# Design review: a nanobody against a Flavobacteriales sorting-domain protein

Target, from a secretion system C-terminal sorting domain-containing protein of a Flavobacteriales bacterium: MDSSEIDLRISPNPANDYINVEVDFKSQPSEIVLISERGYIYFKKDISSIRSSQEFTVDISTVPAGKYLVTVVNGKTYTTPQKLVVVR

Starting nanobody (VHH): QVQLQESGGGLVQAGGSLRLSCAASGTISIPNIMGWYRQAPGKEREFVATIFSEGDTNYADSVKGRFTISRDNAKNTVYLQMNSLKPEDTAVYYCAVRSLRGGRSGDSYAYWGQGTQVTVSS

A model of the two together, with the target as the first chain:
């Protein structure tokens, strides 16, 4: 069975106030999720309506400095988590 | 509602091994993350390892190469194989689970176990 994994690319890394996100995802409910090392979800944003392109910018200015895993969740699937370092 | 129960803790000599298990009761939406955390006396709870429902893992630097996290989705159980144990691994070990579907930013992790003591003597 195809895992339906979709490549997620994040830049810059390290980041401070924003990230550019490149992902190909379905139009059904989709969220970008930033997860701390402790498994705490620091940030979720519904991106279902942003599907005018595969690349978009996410404002992370409220996310504390630290190490995170970033994934896009689409129904029962998710993109392979990408490591992100937020610097301040 | 989900309830978590850890097992497998105990007293072990330095250099030894232990295998922790954590069984989750109830229904947990997929995708989800299960993980192990630990807290030594007088310290903040710290991250040990996490595993996503499809098997992606992440480890704290202090345990890489010595600890292995795995899961059995059919049993809703997460495991932590701890090898080459050191006195500094002494702590209460907690498991936790969080669904990646639904919920809100900033939420505390939804479900935590009660913890199991691991003591490594020199």
């Amino acid at each position: 069975m195809d895992s339906s994994e979709i490549d997620l690319r994040i830049s810059p890394n390290p980041a401070n106030d924003y990230i550019n996100v490149e992902v190909d995802f379905k139009s059904q409910p989709s969220e970008i999720v930033l997860i701390s090392e402790r498994g705490y979800i620091y940030f979720k944003k519904d991106i279902s309506s942003i599907r005018s392109s595969q690349e978009f910018t996410v404002d992370i200015s409220t996310v504390p400095a630290g190490k995170y895993l970033v994934t896009v969740v689409n129904g029962k699937t998710y993109t392979t988590p990408q490591k992100l370092v937020v610097v301040r | 509602q989900v309830q978590l129960q850890e097992s497998g803790g105990g007293l072990v000599q330095a250099g030894g091994s232990l295998r922790l298990s954590c069984a989750a009761s109830g229904t947990i939406s997929i995708p989800n993350i299960m993980g192990w955390y630990r807290q030594a006396p007088g310290k903040e709870r710290e991250f040990v390892a996490t595993i996503f429902s499809e098997g992606d893992t992440n480890y704290a630097d202090s345990v890489k190469g010595r600890f292995t996290i795995s899961r059995d989705n059919a049993k809703n159980t997460v495991y932590l194989q701890m090898n080459s144990l050191k006195p500094e691994d002494t702590a209460v070990y907690y498991c936790a689970v969080r669904s990646l579907r639904g919920g809100r930013s900033g939420d505390s992790y939804a479900y935590w176990g009660q913890g199991t003591q691991v003591t490594v003597s020199s």

The site combined a hydrophobic strand surface (target V33, I35, L69 and V73) with the target's E37–I41 loop and its N74–Y78 loop. The binder's framework met the first loop, CDR1 and CDR2 met the second, and CDR3 reached target I41 and K44. Both chains are numbered sequentially, without an antibody numbering scheme.

All structures and outcomes here were computed, and no affinity was measured. Each variant was built on, and compared with, the best design so far, called the incumbent.

## CDR2 and CDR3 across the strand surface

R101H replaced a CDR3 arginine that lay against target G75. It was predicted to be neutral and was not kept. Histidine only grazed target K44, V73 and G75, suggesting that arginine's charge had contributed little.

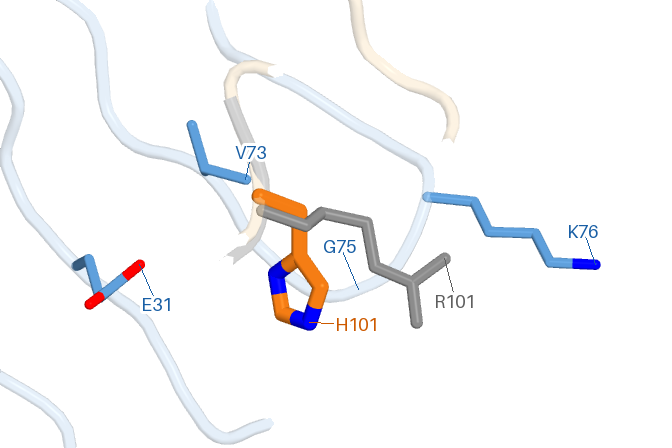
R101H near target E31, V73, G75 and K76, with the old side chain gray, the new one orange and target residues blue. Only one of the repeated predictions is pictured each time, with dashes for its possible hydrogen bonds; the text follows the consensus of the predictions, so the two can differ.

T50F enlarged a CDR2 threonine that scarcely reached target E37. Predicted affinity was higher, and this became the incumbent. The ring packed against target E37, R38, G39 and L69, probably filling space that threonine had left open between loop and strand.

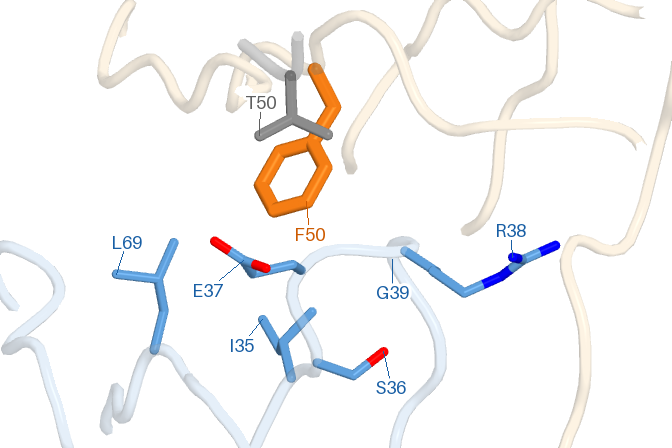
T50F beside target E37, R38, G39 and L69.

S105R removed a CDR3 serine that hydrogen-bonded to the backbone of target K44. The variant performed about equally in silico and was set aside. Arginine packed on target Y42, while binder G103 picked up a bond to target K44, perhaps compensating.

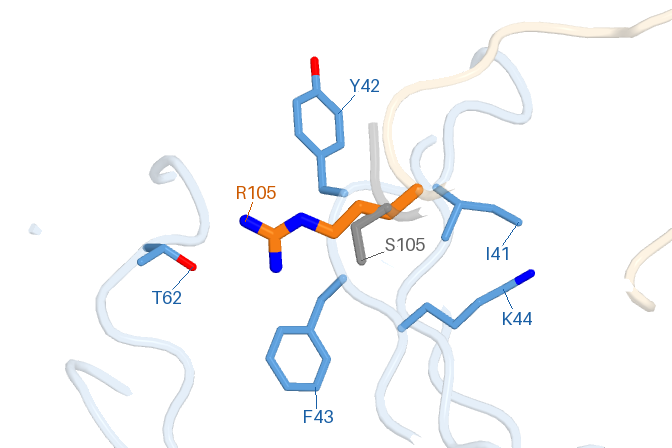
S105R near target Y42, F43 and K44.

F52L was paired with R101H. The phenylalanine had covered target I35, L69, Y78 and P81, while the arginine now only brushed the area around target G75. The modelled interface improved, and both were carried forward. L52 retained target I35 and Y78, and H101 hydrogen-bonded to the backbone of target G75. Leucine may have fitted better beside binder F50, but it was not tested alone.

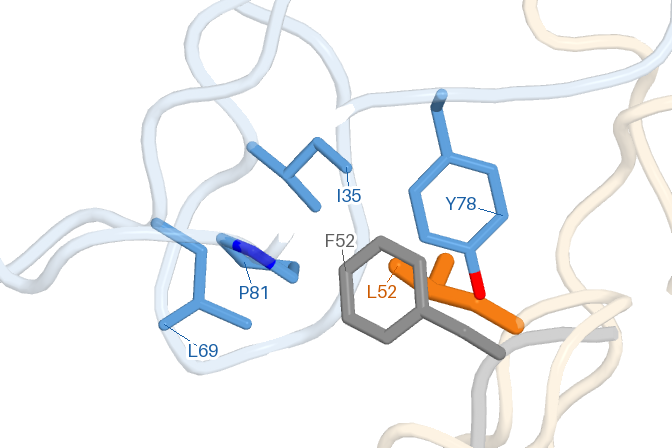
F52L among target I35, L69, Y78 and P81.

## The CDR2 rim and the CDR3 loop

E54K reversed the charge of a residue that hydrogen-bonded to target T77 and, through its backbone, to target Y78, on which it also packed. Predicted affinity hardly moved, and the incumbent stayed. Lysine traded the T77 bond for one to the Y78 backbone, so the sign of the charge seemed unimportant.

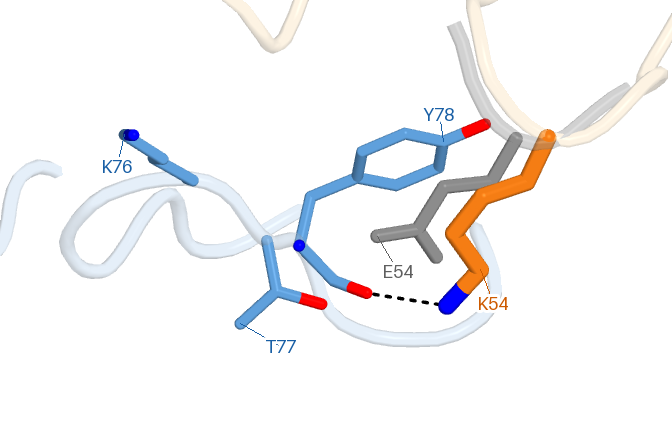
E54K beside target K76, T77 and Y78.

N58I replaced an asparagine hydrogen-bonded to the backbone of target E37. It was predicted to be deleterious and was dropped. Isoleucine packed on target E37 and L69, which apparently did not repay the lost polar contact.

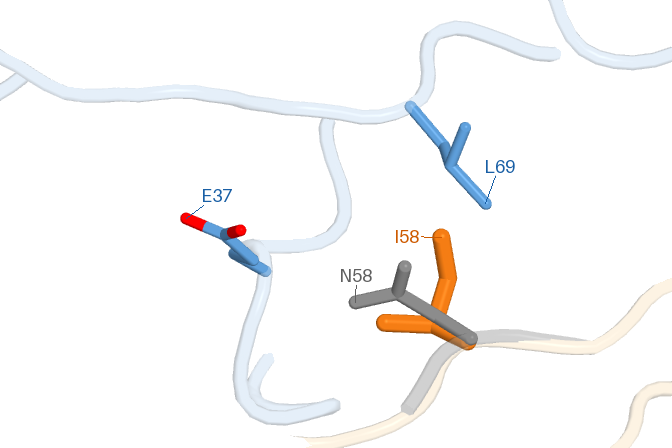
N58I next to target E37 and L69.

I33L, F50L, L52Y and G106N came together. I33 had touched target G39, F50 the E37–G39 stretch plus I35 and L69, and L52 target I35 and Y78; G106 had paired backbones with target I41. The variant underperformed badly in silico. L33 met target I35 and Y52 added target L69 and P81, but L50 and N106 barely reached the target. Lost packing at position 50 was one plausible cause.

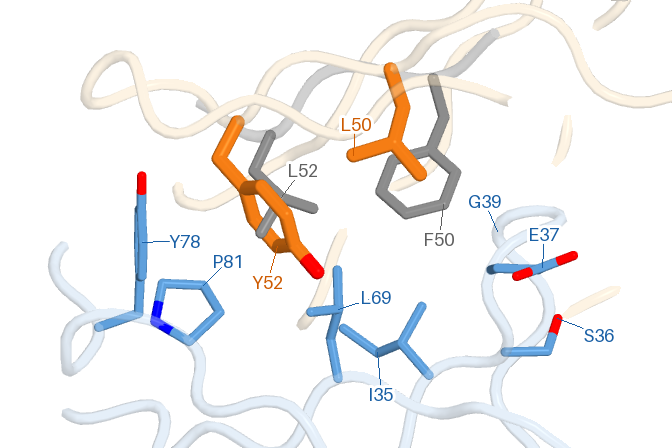
F50L and L52Y with target I35, E37, G39, L69, Y78 and P81.

L100Q and G106W altered a leucine that packed on target V73 and bonded through its backbone to target K44, and the glycine paired with target I41. Predicted affinity was far lower. No reliable binding pose emerged, so neither a polar group on a hydrophobic patch nor added bulk could be singled out.

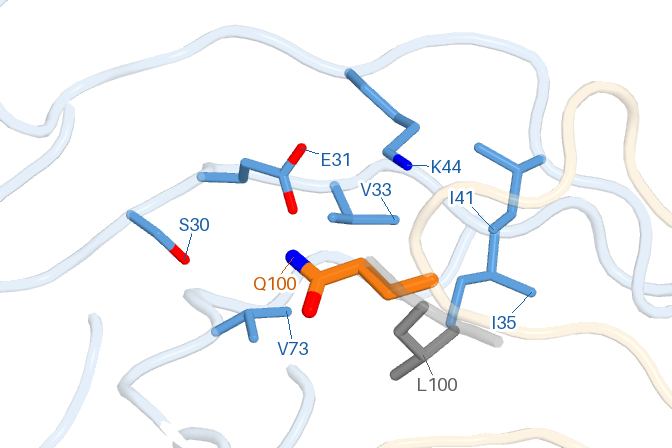
L100Q near target V33, I41, K44 and V73, with the variant laid onto the earlier design's pose.

The next variant combined I30G, E54K, L100I and G102N. I30 had rested on target K76, E54 on target T77 and Y78, and L100 on target V73; the backbones of L100 and G102 had bonded to target K44. The set was predicted to stabilize the complex and became the incumbent.

I100 spanned target V33 and V73, K54 bonded to target T77 and Y78, and G30 and N102 made only glancing contact. Binder H101 gained a hydrogen bond to target S30 and packing on target E31. CDR3 may have seated better on the strands, though no single substitution could be credited.

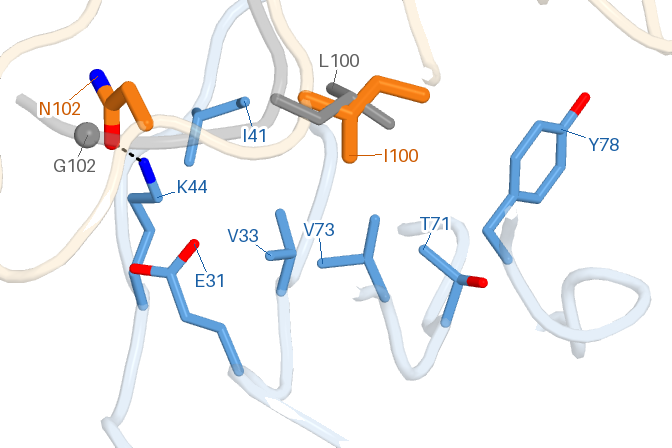
L100I and G102N near target E31, V33, K44 and V73.

## Central packing and the target's E37–I41 loop

F50T, I100L and H101S were combined with R104G. F50 had packed on target E37–G39 and L69, I100 on target V33 and V73, and H101 on target S30, E31 and V73–G75; R104 had no steady partner. The modelled interface deteriorated sharply. T50 only skimmed target G39, L100 moved toward target I35 and I41, S101 bonded to the target N74 backbone, and G104 stayed free. Losing several packed surfaces at once probably explained the result.

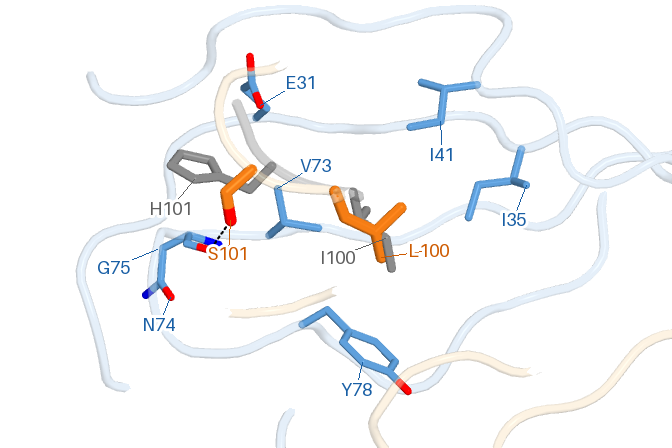
I100L and H101S near target E31, I35, I41, V73 and N74.

L52M and D107E changed the leucine on target I35 and Y78 and an aspartate without steady contact. The pair was predicted to be neutral and was not adopted. M52 also reached target P81 and E107 paired backbones with target I41, while binder K54 lost its bond to target T77, possibly offsetting these gains.

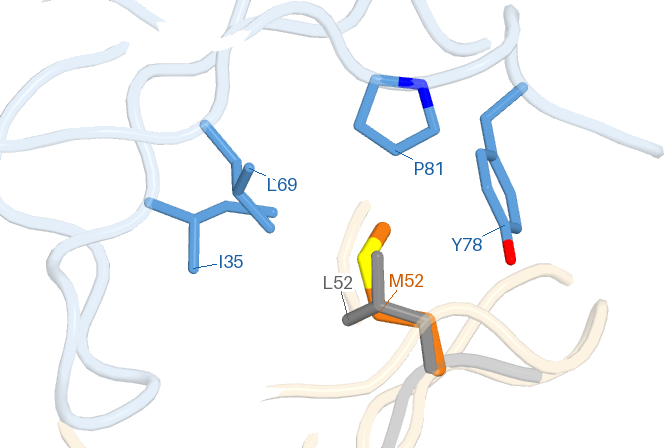
L52M with target I35, L69, Y78 and P81.

F50N, R98G, G106L and S108A removed the ring on target E37–G39 and L69 and the arginine on target I41, and altered two residues then lacking stable contacts. Predicted affinity was much lower. N50 barely met target L69, and G98 had no steady partner. L106 and A108 formed backbone bonds to target I41 and G39 respectively, which seemingly could not replace the lost packing.

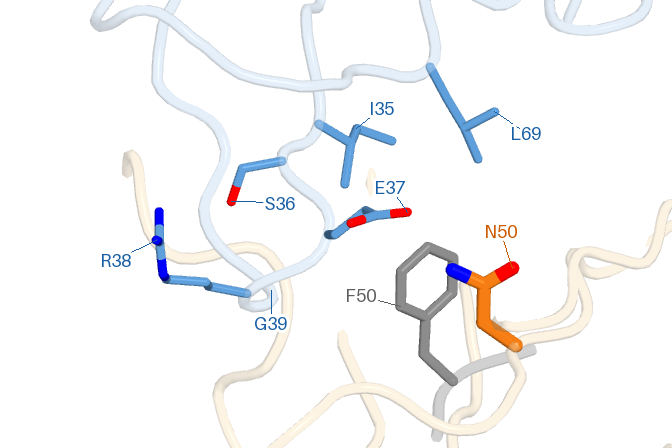
F50N beside target E37, R38, G39 and L69.

S53H and R98K replaced a serine grazing target Y78 and the arginine on target I41. The variant underperformed in silico. H53 packed on and bonded to target Y78, while K98 left target I41 for the G39 backbone. Binder Y37 also lost target Y40, so reduced packing on this loop may have been responsible.

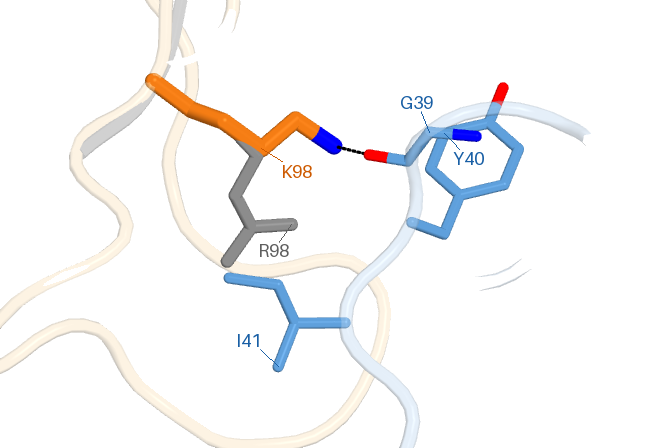
R98K near target G39, Y40 and I41.

D56N and I100P changed residues resting on target P81 and on target V33 and V73, respectively. They were predicted to destabilize the complex severely. N56 kept its contact, but P100 shifted to target I41, K44 and Y78, and binder H101 lost its bond to target S30. Proline's constrained backbone may have reshaped CDR3, although D56N was not tested separately.

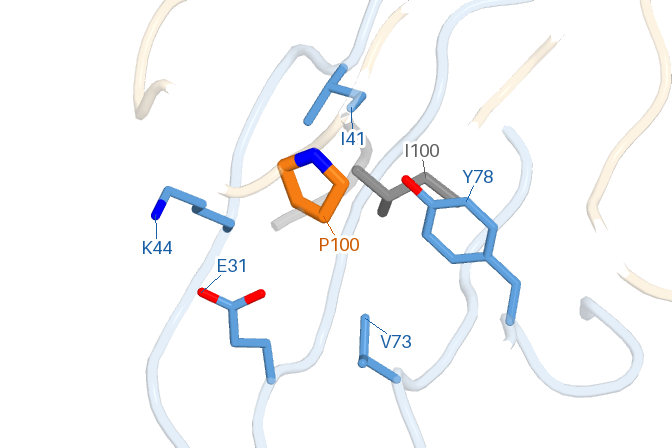
I100P near target I41, K44, V73 and Y78, with the old binder laid onto the new pose.

## The target's N74–Y78 loop and the periphery

P31E and N58Y replaced the CDR1 proline nestled against target V73 and G75–Y78 and the asparagine bonded to the target E37 backbone. Predicted affinity was far lower. The pose shifted: binder E31 kept only target T77 and Y78, Y58 bonded to and packed on target E37, and CDR3 lost target S30, E31 and V33. Either the new charge or the added bulk could have displaced the binder.

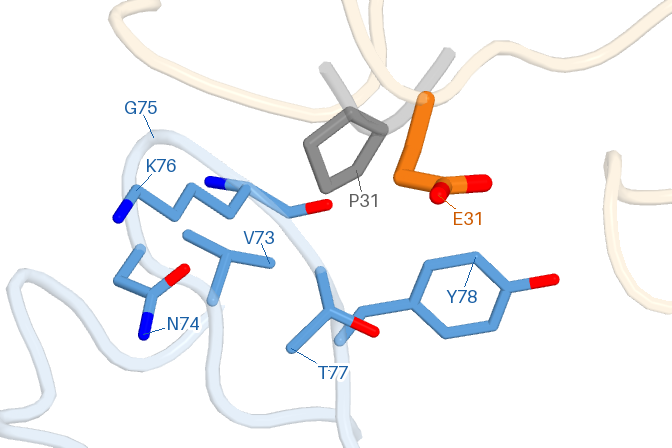
P31E against target V73 and the N74–Y78 loop.

L52M was then tried alone, again replacing the leucine on target I35 and Y78. The modelled interface was about as good, and leucine stayed. Methionine added target P81, suggesting that either aliphatic side chain covered the patch adequately.

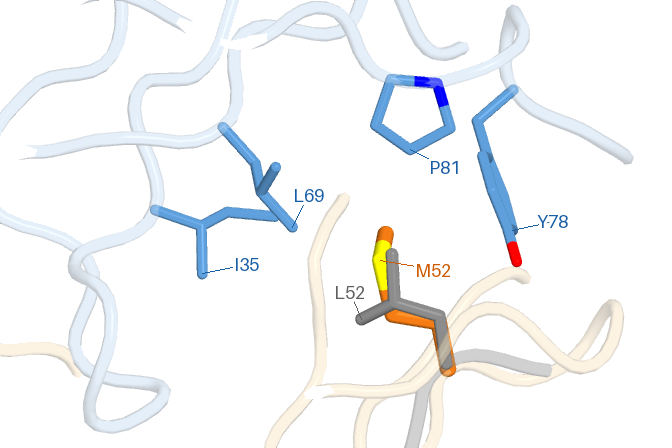
L52M among target I35, L69, Y78 and P81.

D107E alone lengthened the unengaged CDR3 aspartate. It was predicted to be neutral and was not retained. Glutamate packed on target Y40 and Y42 and hydrogen-bonded to the latter, but these peripheral contacts apparently added little.

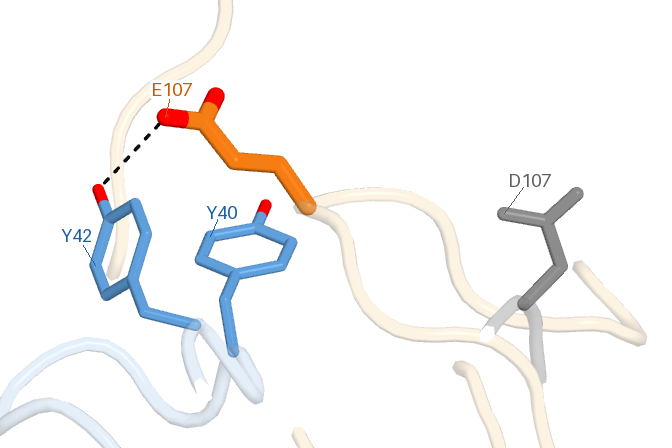
D107E beside target Y40 and Y42, with the old binder laid onto the new pose.

G55L added a side chain to a CDR2 glycine that just grazed target Y78. The modelled interface deteriorated. Leucine found no steady partner, and binder I100 slipped from target V33 to I41. The local contacts did not explain this; the loop may have needed glycine's backbone freedom.

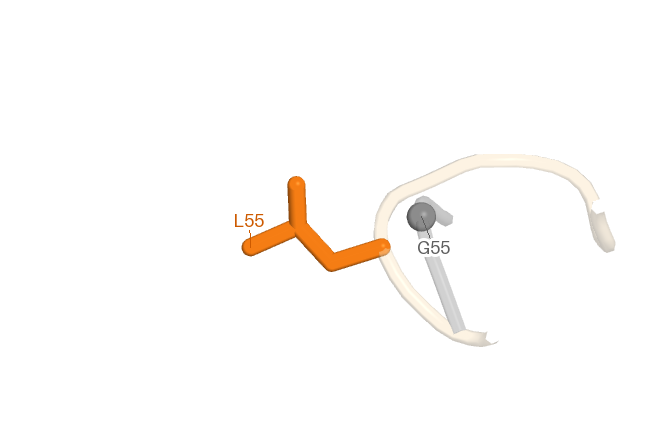
G55L, with no target residue close enough to be drawn.

I33L, G55V, R98G and I100A altered residues touching, in turn, target I35, Y78 (lightly), I41, and V33 with V73. The combination was predicted to be strongly deleterious. L33 held target I35, but V55 and G98 had no stable contacts and A100 kept only target V33. Thinner hydrophobic coverage and the lost glycine may both have contributed.

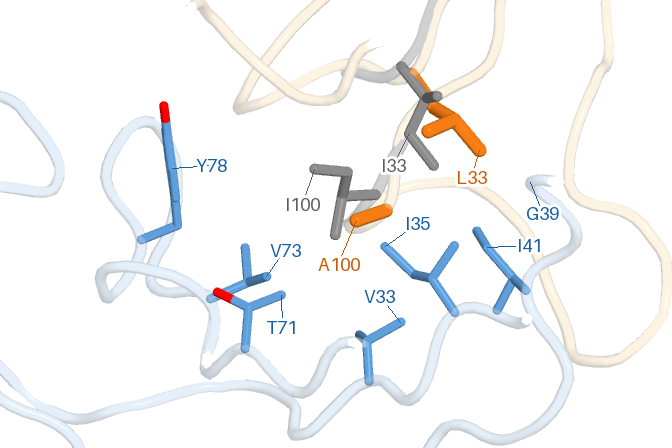
I100A and I33L near target V33, I35, I41 and V73.

## What the target wants from a binder

The best design carried I30G, T50F, F52L, E54K, L100I, R101H and G102N. It far outperformed the start in silico, and its interface was predicted with confidence.

Final sequence: QVQLQESGGGLVQAGGSLRLSCAASGTISGPNIMGWYRQAPGKEREFVAFILSKGDTNYADSVKGRFTISRDNAKNTVYLQMNSLKPEDTAVYYCAVRSIHNGRSGDSYAYWGQGTQVTVSS

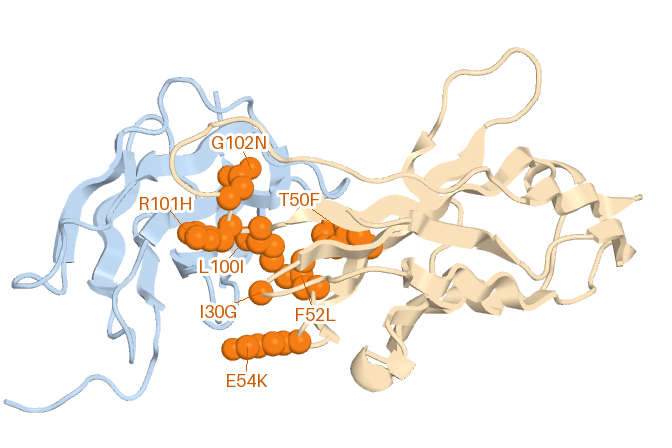
The final complex, with the target pale blue, the binder pale orange and side chains that differ from the start as orange spheres.

The predictions favor close packing on the strands and both flanking loops. The clearest evidence supports phenylalanine at binder position 50, against target E37–G39 and L69, with framework Y37 and F47 meeting the same loop. They also favor leucine or methionine at 52 on target I35 and Y78, asparagine at 58 for the target E37 backbone, and glycine at 55.

Evidence from combined substitutions points, less firmly, to binder P31 against the target's N74–Y78 loop, R98 on target I41, I100 across target V33 and V73, and H101 reaching target S30 and E31. Position 54 tolerated either charge, and extra peripheral contacts from 105 or 107 brought no predicted gain.

The models argue against shrinking position 50 or putting hydrophobic bulk at 55 or 58. Variants that replaced P31 or R98, or placed glutamine, proline or alanine at 100, also had lower predicted affinity, though always alongside other substitutions.